A phenylalanine on a helix of the target stands beside an exposed stretch of strand, so this site offers both an oily surface and backbone for hydrogen bonding. The target is a bacterial peptidase A2 domain-containing protein, and the binder is a 75-residue minibinder.

Target sequence: MRFPYQGYPVRGPDGAHLTLLYRPVIPVRIIGPAGDALAYGLVDTGADDTLIPDRFLGPLGVRVASGGGATIGSVGGAVPVRYGTVDLELRRRGRSHCWSALVGFYAGNRVILGHTGFLEYVTASFNGQRRSLTLTPNGTAPPPTMSSP

Starting binder: SILIVQLLIAFKKKKKVTIIFETVQDGKHGEITMDFDLDKLSVKEIFEKIEEKFKGAEIVNEKENKEDLEDFLNN

Predicted complex (target, then binder):
Amino acid sequence: MRFPYQGYPVRGPDGAHLTLLYRPVIPVRIIGPAGDALAYGLVDTGADDTLIPDRFLGPLGVRVASGGGATIGSVGGAVPVRYGTVDLELRRRGRSHCWSALVGFYAGNRVILGHTGFLEYVTASFNGQRRSLTLTPNGTAPPPTMSSP
Amino acid sequence: SILIVQLLIAFKKKKKVTIIFETVQDGKHGEITMDFDLDKLSVKEIFEKIEEKFKGAEIVNEKENKEDLEDFLNN
């Protein structure tokens, strides 16, 4: 599956000039027991976990482990993380791939597609010249679990 | 100003869509949440209302966002 990068406006060094930074931000479906969401996730090889904003917990109906002090590191300090299971789905031009994933829920605003739950299950090819990401399932992902009986 | 779709949350059974935008205005980043009722509005009409409310704003990747939302709601 091939996805275009998404343009993101950033300020230049002079503070007055806007330019576009192109990043591998892709649409991903997040499927829970109570509902589905579509989010634009950053594919991030520097992230240990796949992370989802905790505002998704209610709409998805996801149950998380009671907090045991799990955190993720950030520039601003440790961020609490609670883990739960969702199905993730990629769809592109009539093709789809859906799998079960352990993901972290945190008090942030971005979906991060990291190693656990996402990158471990694909071959990713980043083409900076084309500004595109090609993802190929590697056959190791657990089957989806949120399907109706 | 500039609008970037960060999150789309759809409740298929309740026919509701929540769209969360990251905004950039005068170099400041912000967030705006909009809720829509699919019983009342199509995807096309949703984006028309967004464009009307934020007249003069650029919606980054708007065509792709519309297509992704339509595919999500229909499949």
């Amino acid at each position: 599956m091939r996805f275009p990068y998404q343009g993101y406006p950033v300020r230049g060094p002079d503070g007055a000039h806007l330019t576009l930074l192109y990043r591998p931000v892709i649409p991903v479906r997040i499927i829970g027991p109570a509902g589905d969401a579509l989010a634009y996730g950053l594919v991030d090889t520097g992230a240990d976990d796949t992370l989802i904003p905790d505002r998704f917990l209610g709409p998805l109906g996801v149950r998380v482990a009671s907090g045991g002090g799990a955190t993720i590191g950030s520039v601003g300090g440790a961020v609490p993380v609670r883990y739960g299971t969702v199905d993730l789905e990629l769809r592109r031009r009539g093709r789809s791939h859906c799998w079960s994933a352990l993901v972290g829920f945190y008090a942030g605003n971005r979906v991060i597609l990291g190693h656990t739950g996402f990158l471990e299950y694909v071959t990713a090819s980043f083409n900076g010249q084309r500004r595109s990401l090609t993802l190929t399932p590697n056959g190791t992902a657990p089957p989806p679990t949120m399907s109706s009986p | 100003s500039i609008l970037i779709v960060q999150l789309l949350i759809a409740f298929k059974k309740k026919k509701k869509v929540t769209i969360i935008f990251e905004t950039v205005q005068d170099g400041k980043h912000g967030e705006i949440t909009m809720d829509f009722d699919l019983d009342k509005l199509s995807v096309k009409e949703i984006f028309e209302k967004i464009e009307e409310k934020f007249k003069g704003a650029e919606i980054v990747n708007e065509k792709e966002n519309k297509e992704d939302l339509e595919d999500f709601l229909n499949n």

All structures here are computed, and every verdict on binding comes from a prediction, never a measurement.

That phenylalanine is the target's F56, and the strand includes its D36 to Y40. Substitutions are always in the binder. Each mutant is made from, and compared with, the best design so far, called the incumbent.

## Mutant 1

Q: The binder's loop residue K14 has no steady contact, and N61, also in a loop, grazes the target's Q6 and G7. What do K14->G and N61->Q do?

A: They are predicted to diminish binding sharply. The mutant cannot be placed reliably, and such sparse original contacts do not explain why.

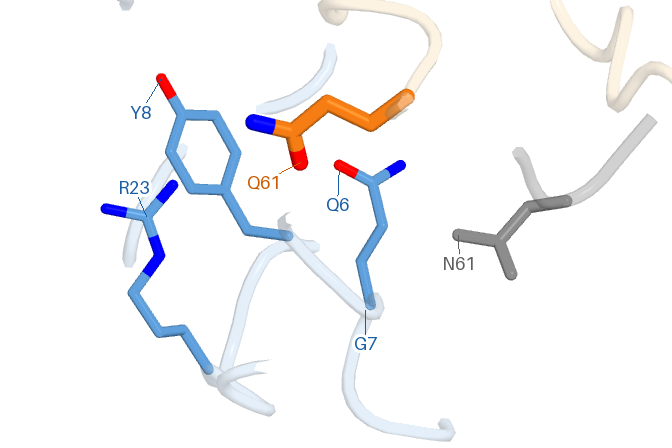
N61->Q superimposed near the target's Q6, G7 and Y8, with the old side chain gray, the new one orange and target residues blue. Dashes in these pictures mark polar contacts in a single prediction; the description keeps to bonds found in a majority of the models.

## Mutant 2

Q: L7, in the binder's first strand, rests on the target's F56. F72, in its second helix, covers the target's R29, D36, A37 and L38. How do L7->Y and F72->Q fare?

A: Predicted binding is greatly diminished, with no dependable pose. Both substitutions add polar groups at packing positions, which may be the cost.

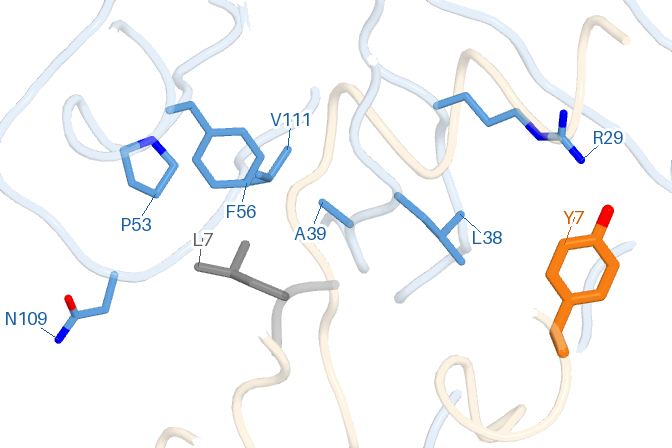
L7->Y superimposed near the target's L38, A39 and F56.

## Mutant 3

Q: The binder's I20 leans on the target's R55, E31 forms a salt bridge with R55 and a hydrogen bond with N109, and N75 brushes R29 and R91. What follows from I20->T, E31->A and N75->E?

A: Binding is predicted to diminish steeply, and the pose is uncertain. Weakening two contacts with the target's R55 at once is a plausible cause.

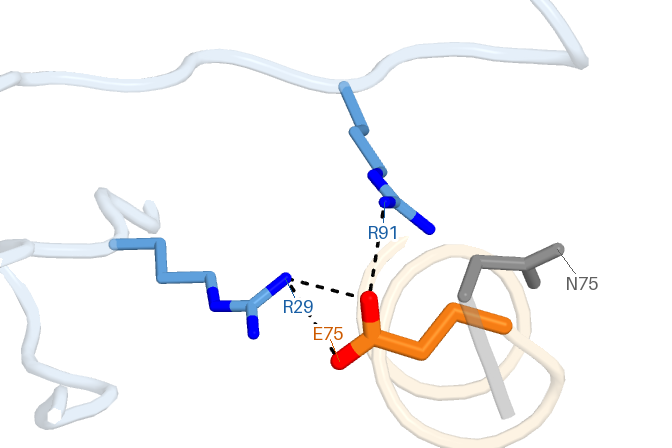
N75->E beside the target's R29 and R91.

## Mutant 4

Q: H29, in the binder's third strand, skims the target's Y8 and P9. In the second helix, N65 and D68 hydrogen-bond to the target's Y40, and D68 also packs against it and P27. What about H29->K, N65->K and D68->E?

A: The trio is predicted to boost binding and becomes the incumbent. K29 packs on the target's P9 and hydrogen-bonds to its backbone. K65 hydrogen-bonds to the target's Q6 and lies against Y40, while E68 packs on P27, L38 and Y40. The binder's L8 and A10 gain backbone hydrogen bonds to the target's Y40 and L38. Longer side chains may let the strands pair better, though no single substitution can be credited.

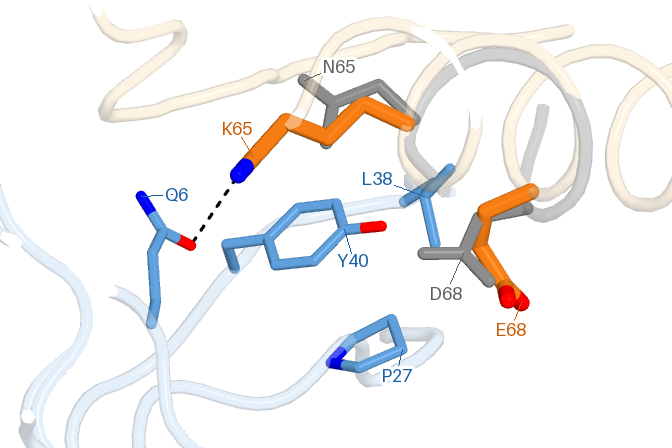
D68->E and N65->K among the target's Q6, P27, L38 and Y40.

## Mutant 5

Q: The binder's I9 sits on the target's F56, A10 pairs with the backbone of the target's L38, and L69 lightly touches L38. What is the effect of I9->L, A10->E and L69->V?

A: The prediction is for much diminished binding, without a credible pose. Leucine and glutamate could both disturb the strand pairing: one favors strands less than isoleucine, and the other brings charge beside a nonpolar residue.

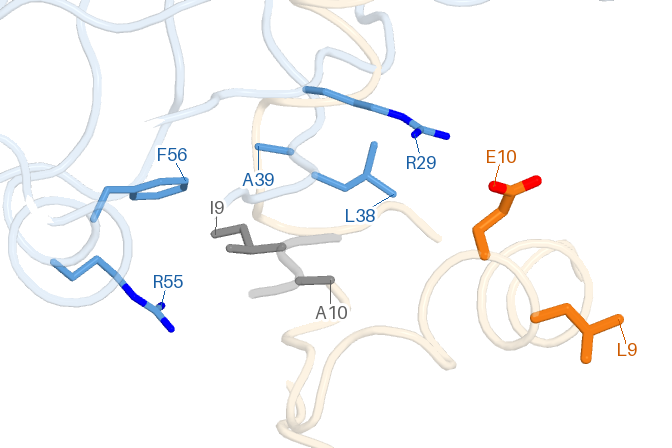
A10->E and I9->L superimposed near the target's L38, R55 and F56.

## Mutant 6

Q: The binder's E31 now only grazes the target's R110, as N61 does Q6 and G7, and L69 does L38. How do E31->L, N61->R and L69->G turn out?

A: They are expected to diminish binding severely, and no clear pose emerges. The faint contacts explain little, but glycine may destabilize the binder's second helix.

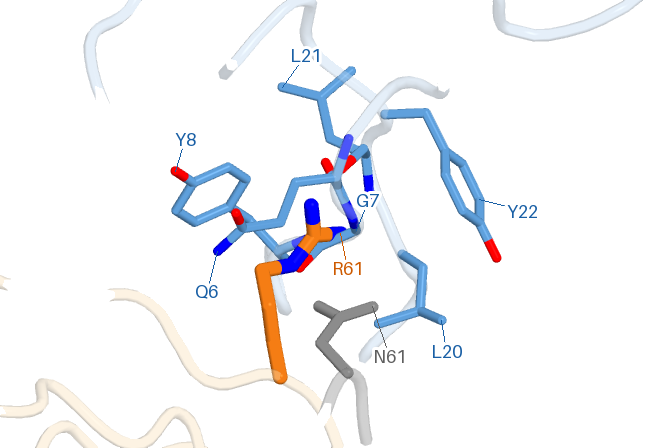
N61->R superimposed near the target's Q6, G7 and Y8.

## Mutant 7

Q: In the binder's second helix, E64 skims the target's P4 and Y40, K65 engages Q6 and Y40, and F72 spans R29 and D36 to L38. What comes of E64->A, K65->R and F72->M?

A: Modelled binding diminishes drastically, leaving the placement unresolved. Flexible methionine may be a poor stand-in for the broad ring of F72, though either companion could contribute.

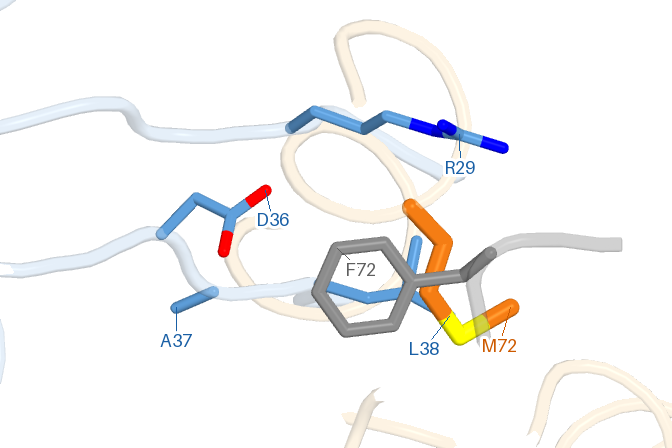
F72->M superimposed near the target's R29, D36, A37 and L38.

## Mutant 8

Q: The binder's I9 packs on the target's F56, while E64 hardly reaches P4 and Y40. What happens with I9->M and E64->F?

A: This pair is predicted to diminish binding heavily, with no trustworthy pose. Methionine is nonpolar but unbranched, so shape may matter at position 9. The added phenylalanine is also a suspect.

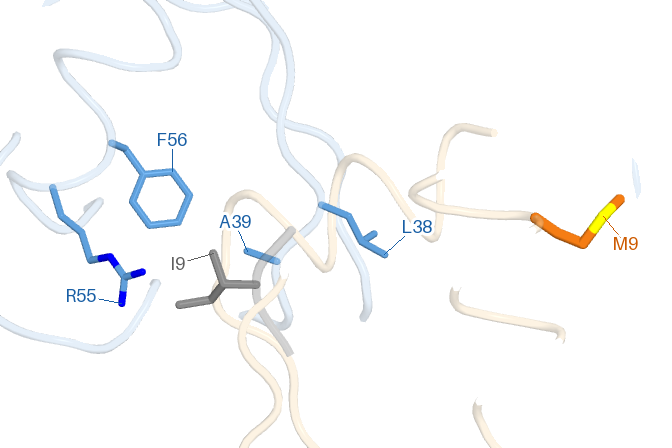
I9->M superimposed near the target's L38, R55 and F56.

## Mutant 9

Q: In the incumbent, I9 lies against the target's F56 and K14 against its P59. What do I9->L and K14->L bring?

A: They bring a large predicted drop in binding. Both leucines keep those partners, but the backbone hydrogen bond from the binder's L8 to the target's Y40 disappears. The contacts explain little; isoleucine's branching near the backbone may suit this strand better.

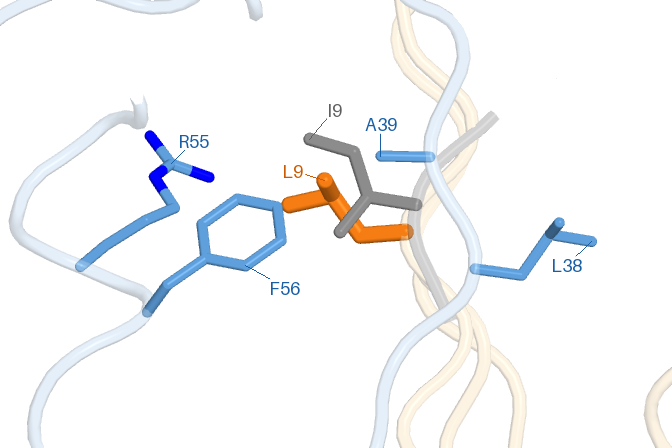
I9->L beside the target's L38, R55 and F56.

## Mutant 10

Q: The binder's F11 nestles against the target's A37, F56 and P59. K28 brushes the target's R11 and L18, and N75 its R29 and R91. How do F11->S, K28->Y and N75->E compare?

A: Binding is predicted to be far diminished. S11 merely grazes the target's D36, Y28 grazes R11, and backbone bonds to L38 and Y40 are lost. E75 forms salt bridges with the target's R29 and R91 but sits near its like-charged E89. The new bridges probably cannot repay the loss of nonpolar packing.

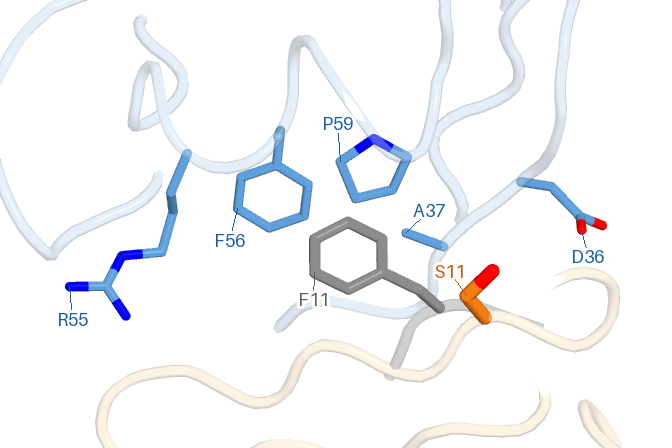
F11->S near the target's A37, F56 and P59.

## Mutant 11

Q: The binder's F11 contacts the target's A37, F56 and P59, K13 contacts G35, and F72 contacts R29 and D36 to L38. What results from F11->M, K13->W and F72->I?

A: The set is predicted to diminish binding. M11 and I72 retain the same partners, and W13 settles on the target's P59. Aliphatic side chains may fill these patches less completely than rings do.

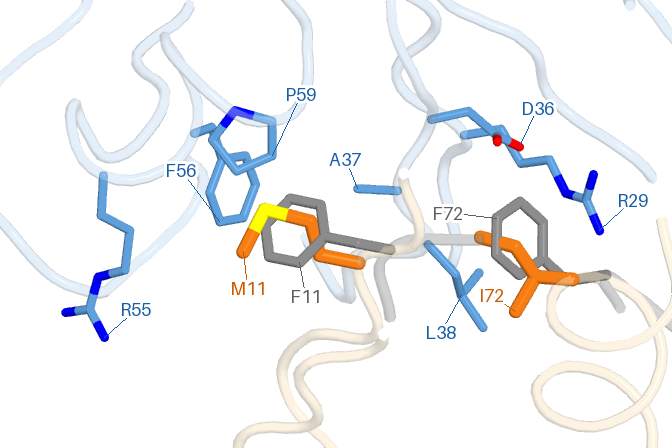
F11->M and F72->I among the target's R29, A37, L38, F56 and P59.

## Mutant 12

Q: Neither K16, in the binder's second strand, nor E51, in its first helix, holds a steady target contact. What do K16->E and E51->K do?

A: The swap is predicted to boost binding, and this mutant takes over as incumbent. Neither new residue makes steady contact either. Elsewhere, the binder's I9 and E31 gain packing and a salt bridge, respectively, with the target's R55, and K13 reaches A34. The binder's L8 loses its backbone bond to the target's Y40. Any effect is presumably indirect, perhaps through charge interactions within the binder.

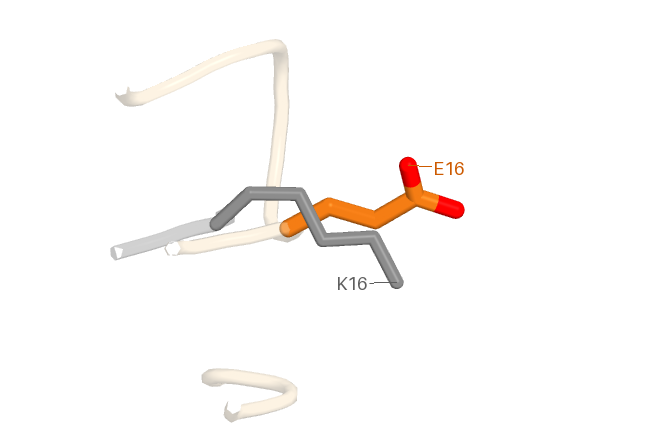
K16->E with the two designs superimposed and no target residue close enough to draw.

## Mutant 13

Q: The binder's K28 and D39 lack steady contacts, and N61 skims the target's Q6 and G7. How do K28->E, D39->N and N61->Q perform?

A: Predicted binding diminishes markedly. Q61 packs on the target's Q6 and hydrogen-bonds to the G7 backbone, but the pose shifts. The binder's K12 loses its backbone bond to the target's D36, and I9 leaves R55. The local gain may come at the first strand's expense.

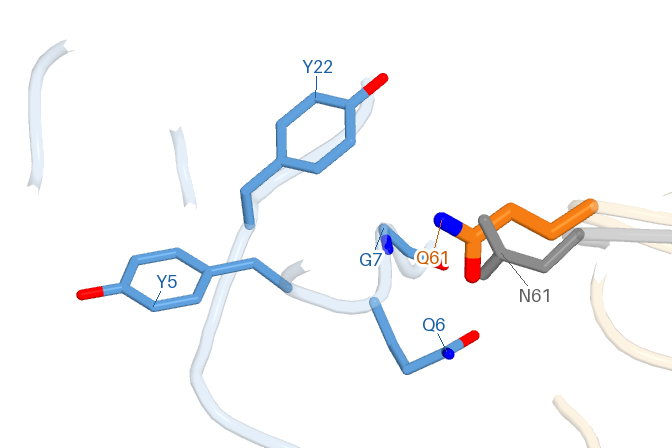
N61->Q beside the target's Q6 and G7.

## Mutant 14

Q: The binder's E31 pairs with the target's R55, E68 rests on P27, and F72 covers R29 and D36 to L38. What about E31->R, E68->Q and F72->H?

A: Together they are expected to diminish binding greatly. Q68 adds hydrogen bonds to the target's Q6 and Y40, but R31 has no steady contact and H72 packs only on L38 and R91. Losing the salt bridge and shrinking the aromatic footprint probably outweigh the gains.

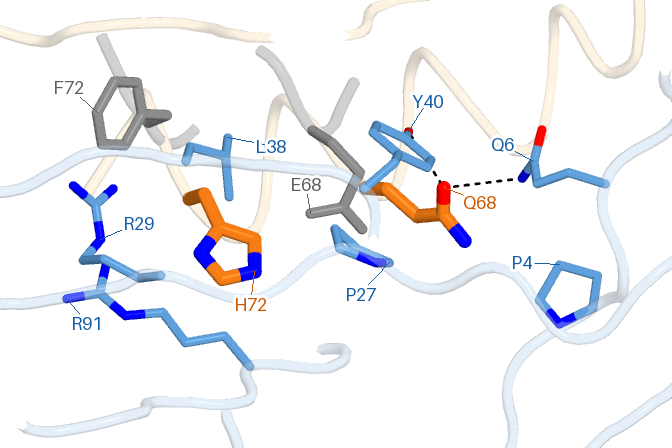
F72->H and E68->Q among the target's Q6, P27, L38, Y40 and R91.

## Mutant 15

Q: The binder's K15, in a loop, and V24, in the second strand, make no steady target contact. What follows from K15->S and V24->L?

A: Binding is predicted to diminish. S15 stays free, while L24 reaches the target's P9 and L18. Meanwhile the binder's I9, F11 and K12 lose contact with the target's R55, F56 and D36, respectively. Peripheral packing may pull the binder off its central contacts.

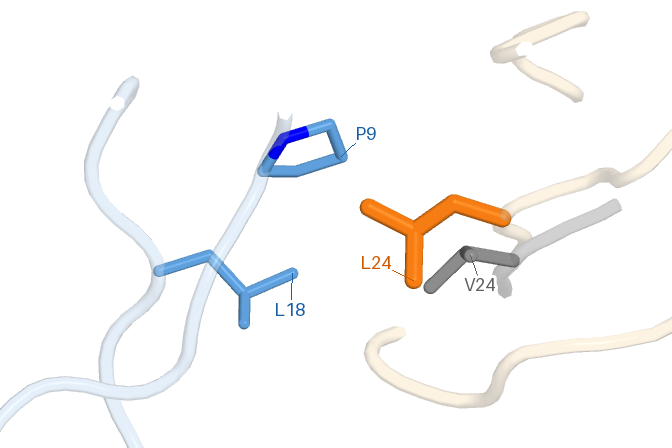
V24->L beside the target's P9 and L18.

## Mutant 16

Q: The binder's A10 bonds to the backbone of the target's L38, and F11 packs on A37, F56 and P59. What is the effect of A10->E and F11->M?

A: The model predicts sharply diminished binding. The pose moves: E10 only skims the target's D36 and P59, and M11 takes over the backbone bond to D36 from K12. The binder's I9 leaves the target's R55 and F56. The strand appears to have slipped out of register.

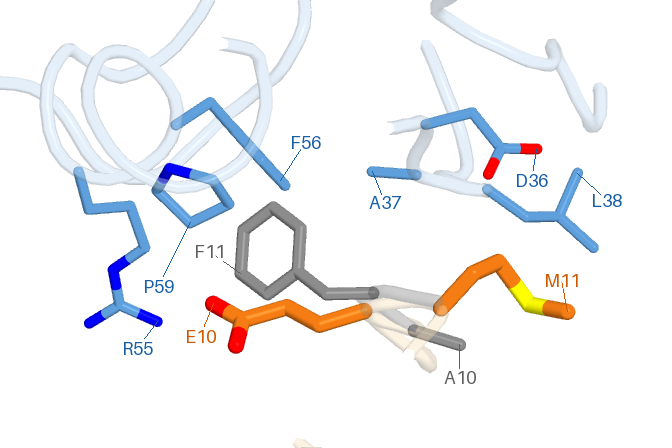
F11->M and A10->E near the target's D36, L38, F56 and P59.

## Mutant 17

Q: The binder's I4 has no steady contact, A10 pairs with the target's L38, and V60 brushes its G7. How do I4->D, A10->F and V60->L fare?

A: They are predicted to diminish binding. D4 remains free, F10 keeps the backbone bond and adds packing on the target's L38, and L60 reaches P9. The binder's I9 loses the target's R55, but the contacts offer no clear explanation.

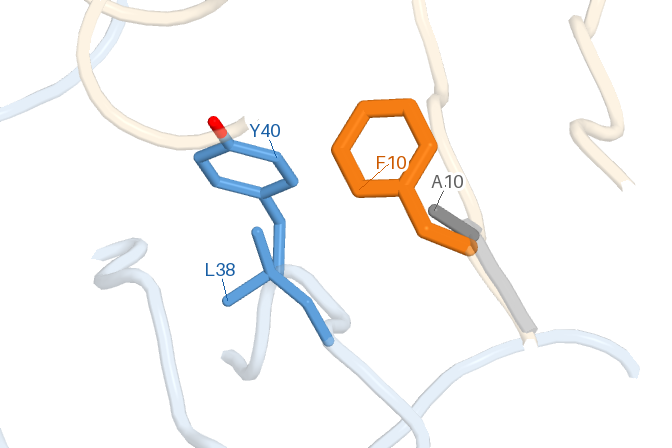
A10->F beside the target's L38 and Y40.

## Mutant 18

Q: K13, in the binder's first strand, touches the target's A34. E64 grazes the target's P4 and Q6, and K65 lies on Y40. What comes of K13->P, E64->R and K65->R?

A: Computed binding diminishes steeply. R65 keeps the target's Y40 and hydrogen-bonds to Q6, but P13 hardly reaches A34, and R64 approaches the target's R92. Charge repulsion and a proline in the pairing strand are both plausible causes.

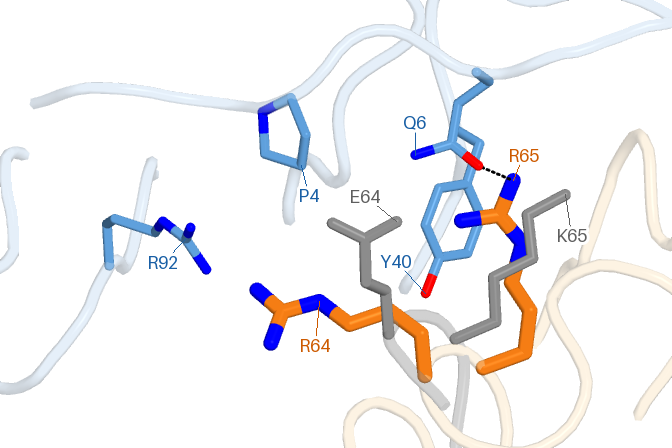
E64->R and K65->R near the target's Q6, Y40 and R92.

## What the target wants

The best design is mutant 12, carrying H29->K, N65->K, D68->E, K16->E and E51->K. It has a confidently modelled interface and is predicted to bind far better than the start.

Its sequence: SILIVQLLIAFKKKKEVTIIFETVQDGKKGEITMDFDLDKLSVKEIFEKIKEKFKGAEIVNEKEKKEELEDFLNN

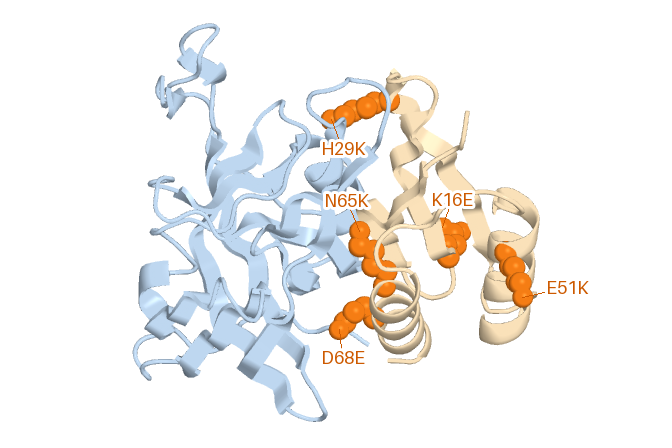
The whole complex, with the target pale blue, the binder pale orange and side chains that differ from the start as orange spheres.

The predictions favor a binder strand paired with the target's, with backbone hydrogen bonds from the binder's A10 to the target's L38 and from K12 to D36. Along it, they favor branched I9 against the target's R55 and F56, and aromatic F11 against A37, F56 and P59. A second ring, the binder's F72, covers the target's R29 and D36 to L38.

Around this core, the favored design sets acidic E31 and D71 against the target's R55 and R29. The binder's L7 and long-chained K65 pack on the target's Y40, and E68 on its P27.

The predictions argue against replacing either ring, reshaping I9, putting glutamate at binder position 10 or proline at 13, and facing the target's arginines with positive charge. They also discourage trading central contacts for peripheral ones. Every mutant combines substitutions, so each positional preference remains an inference.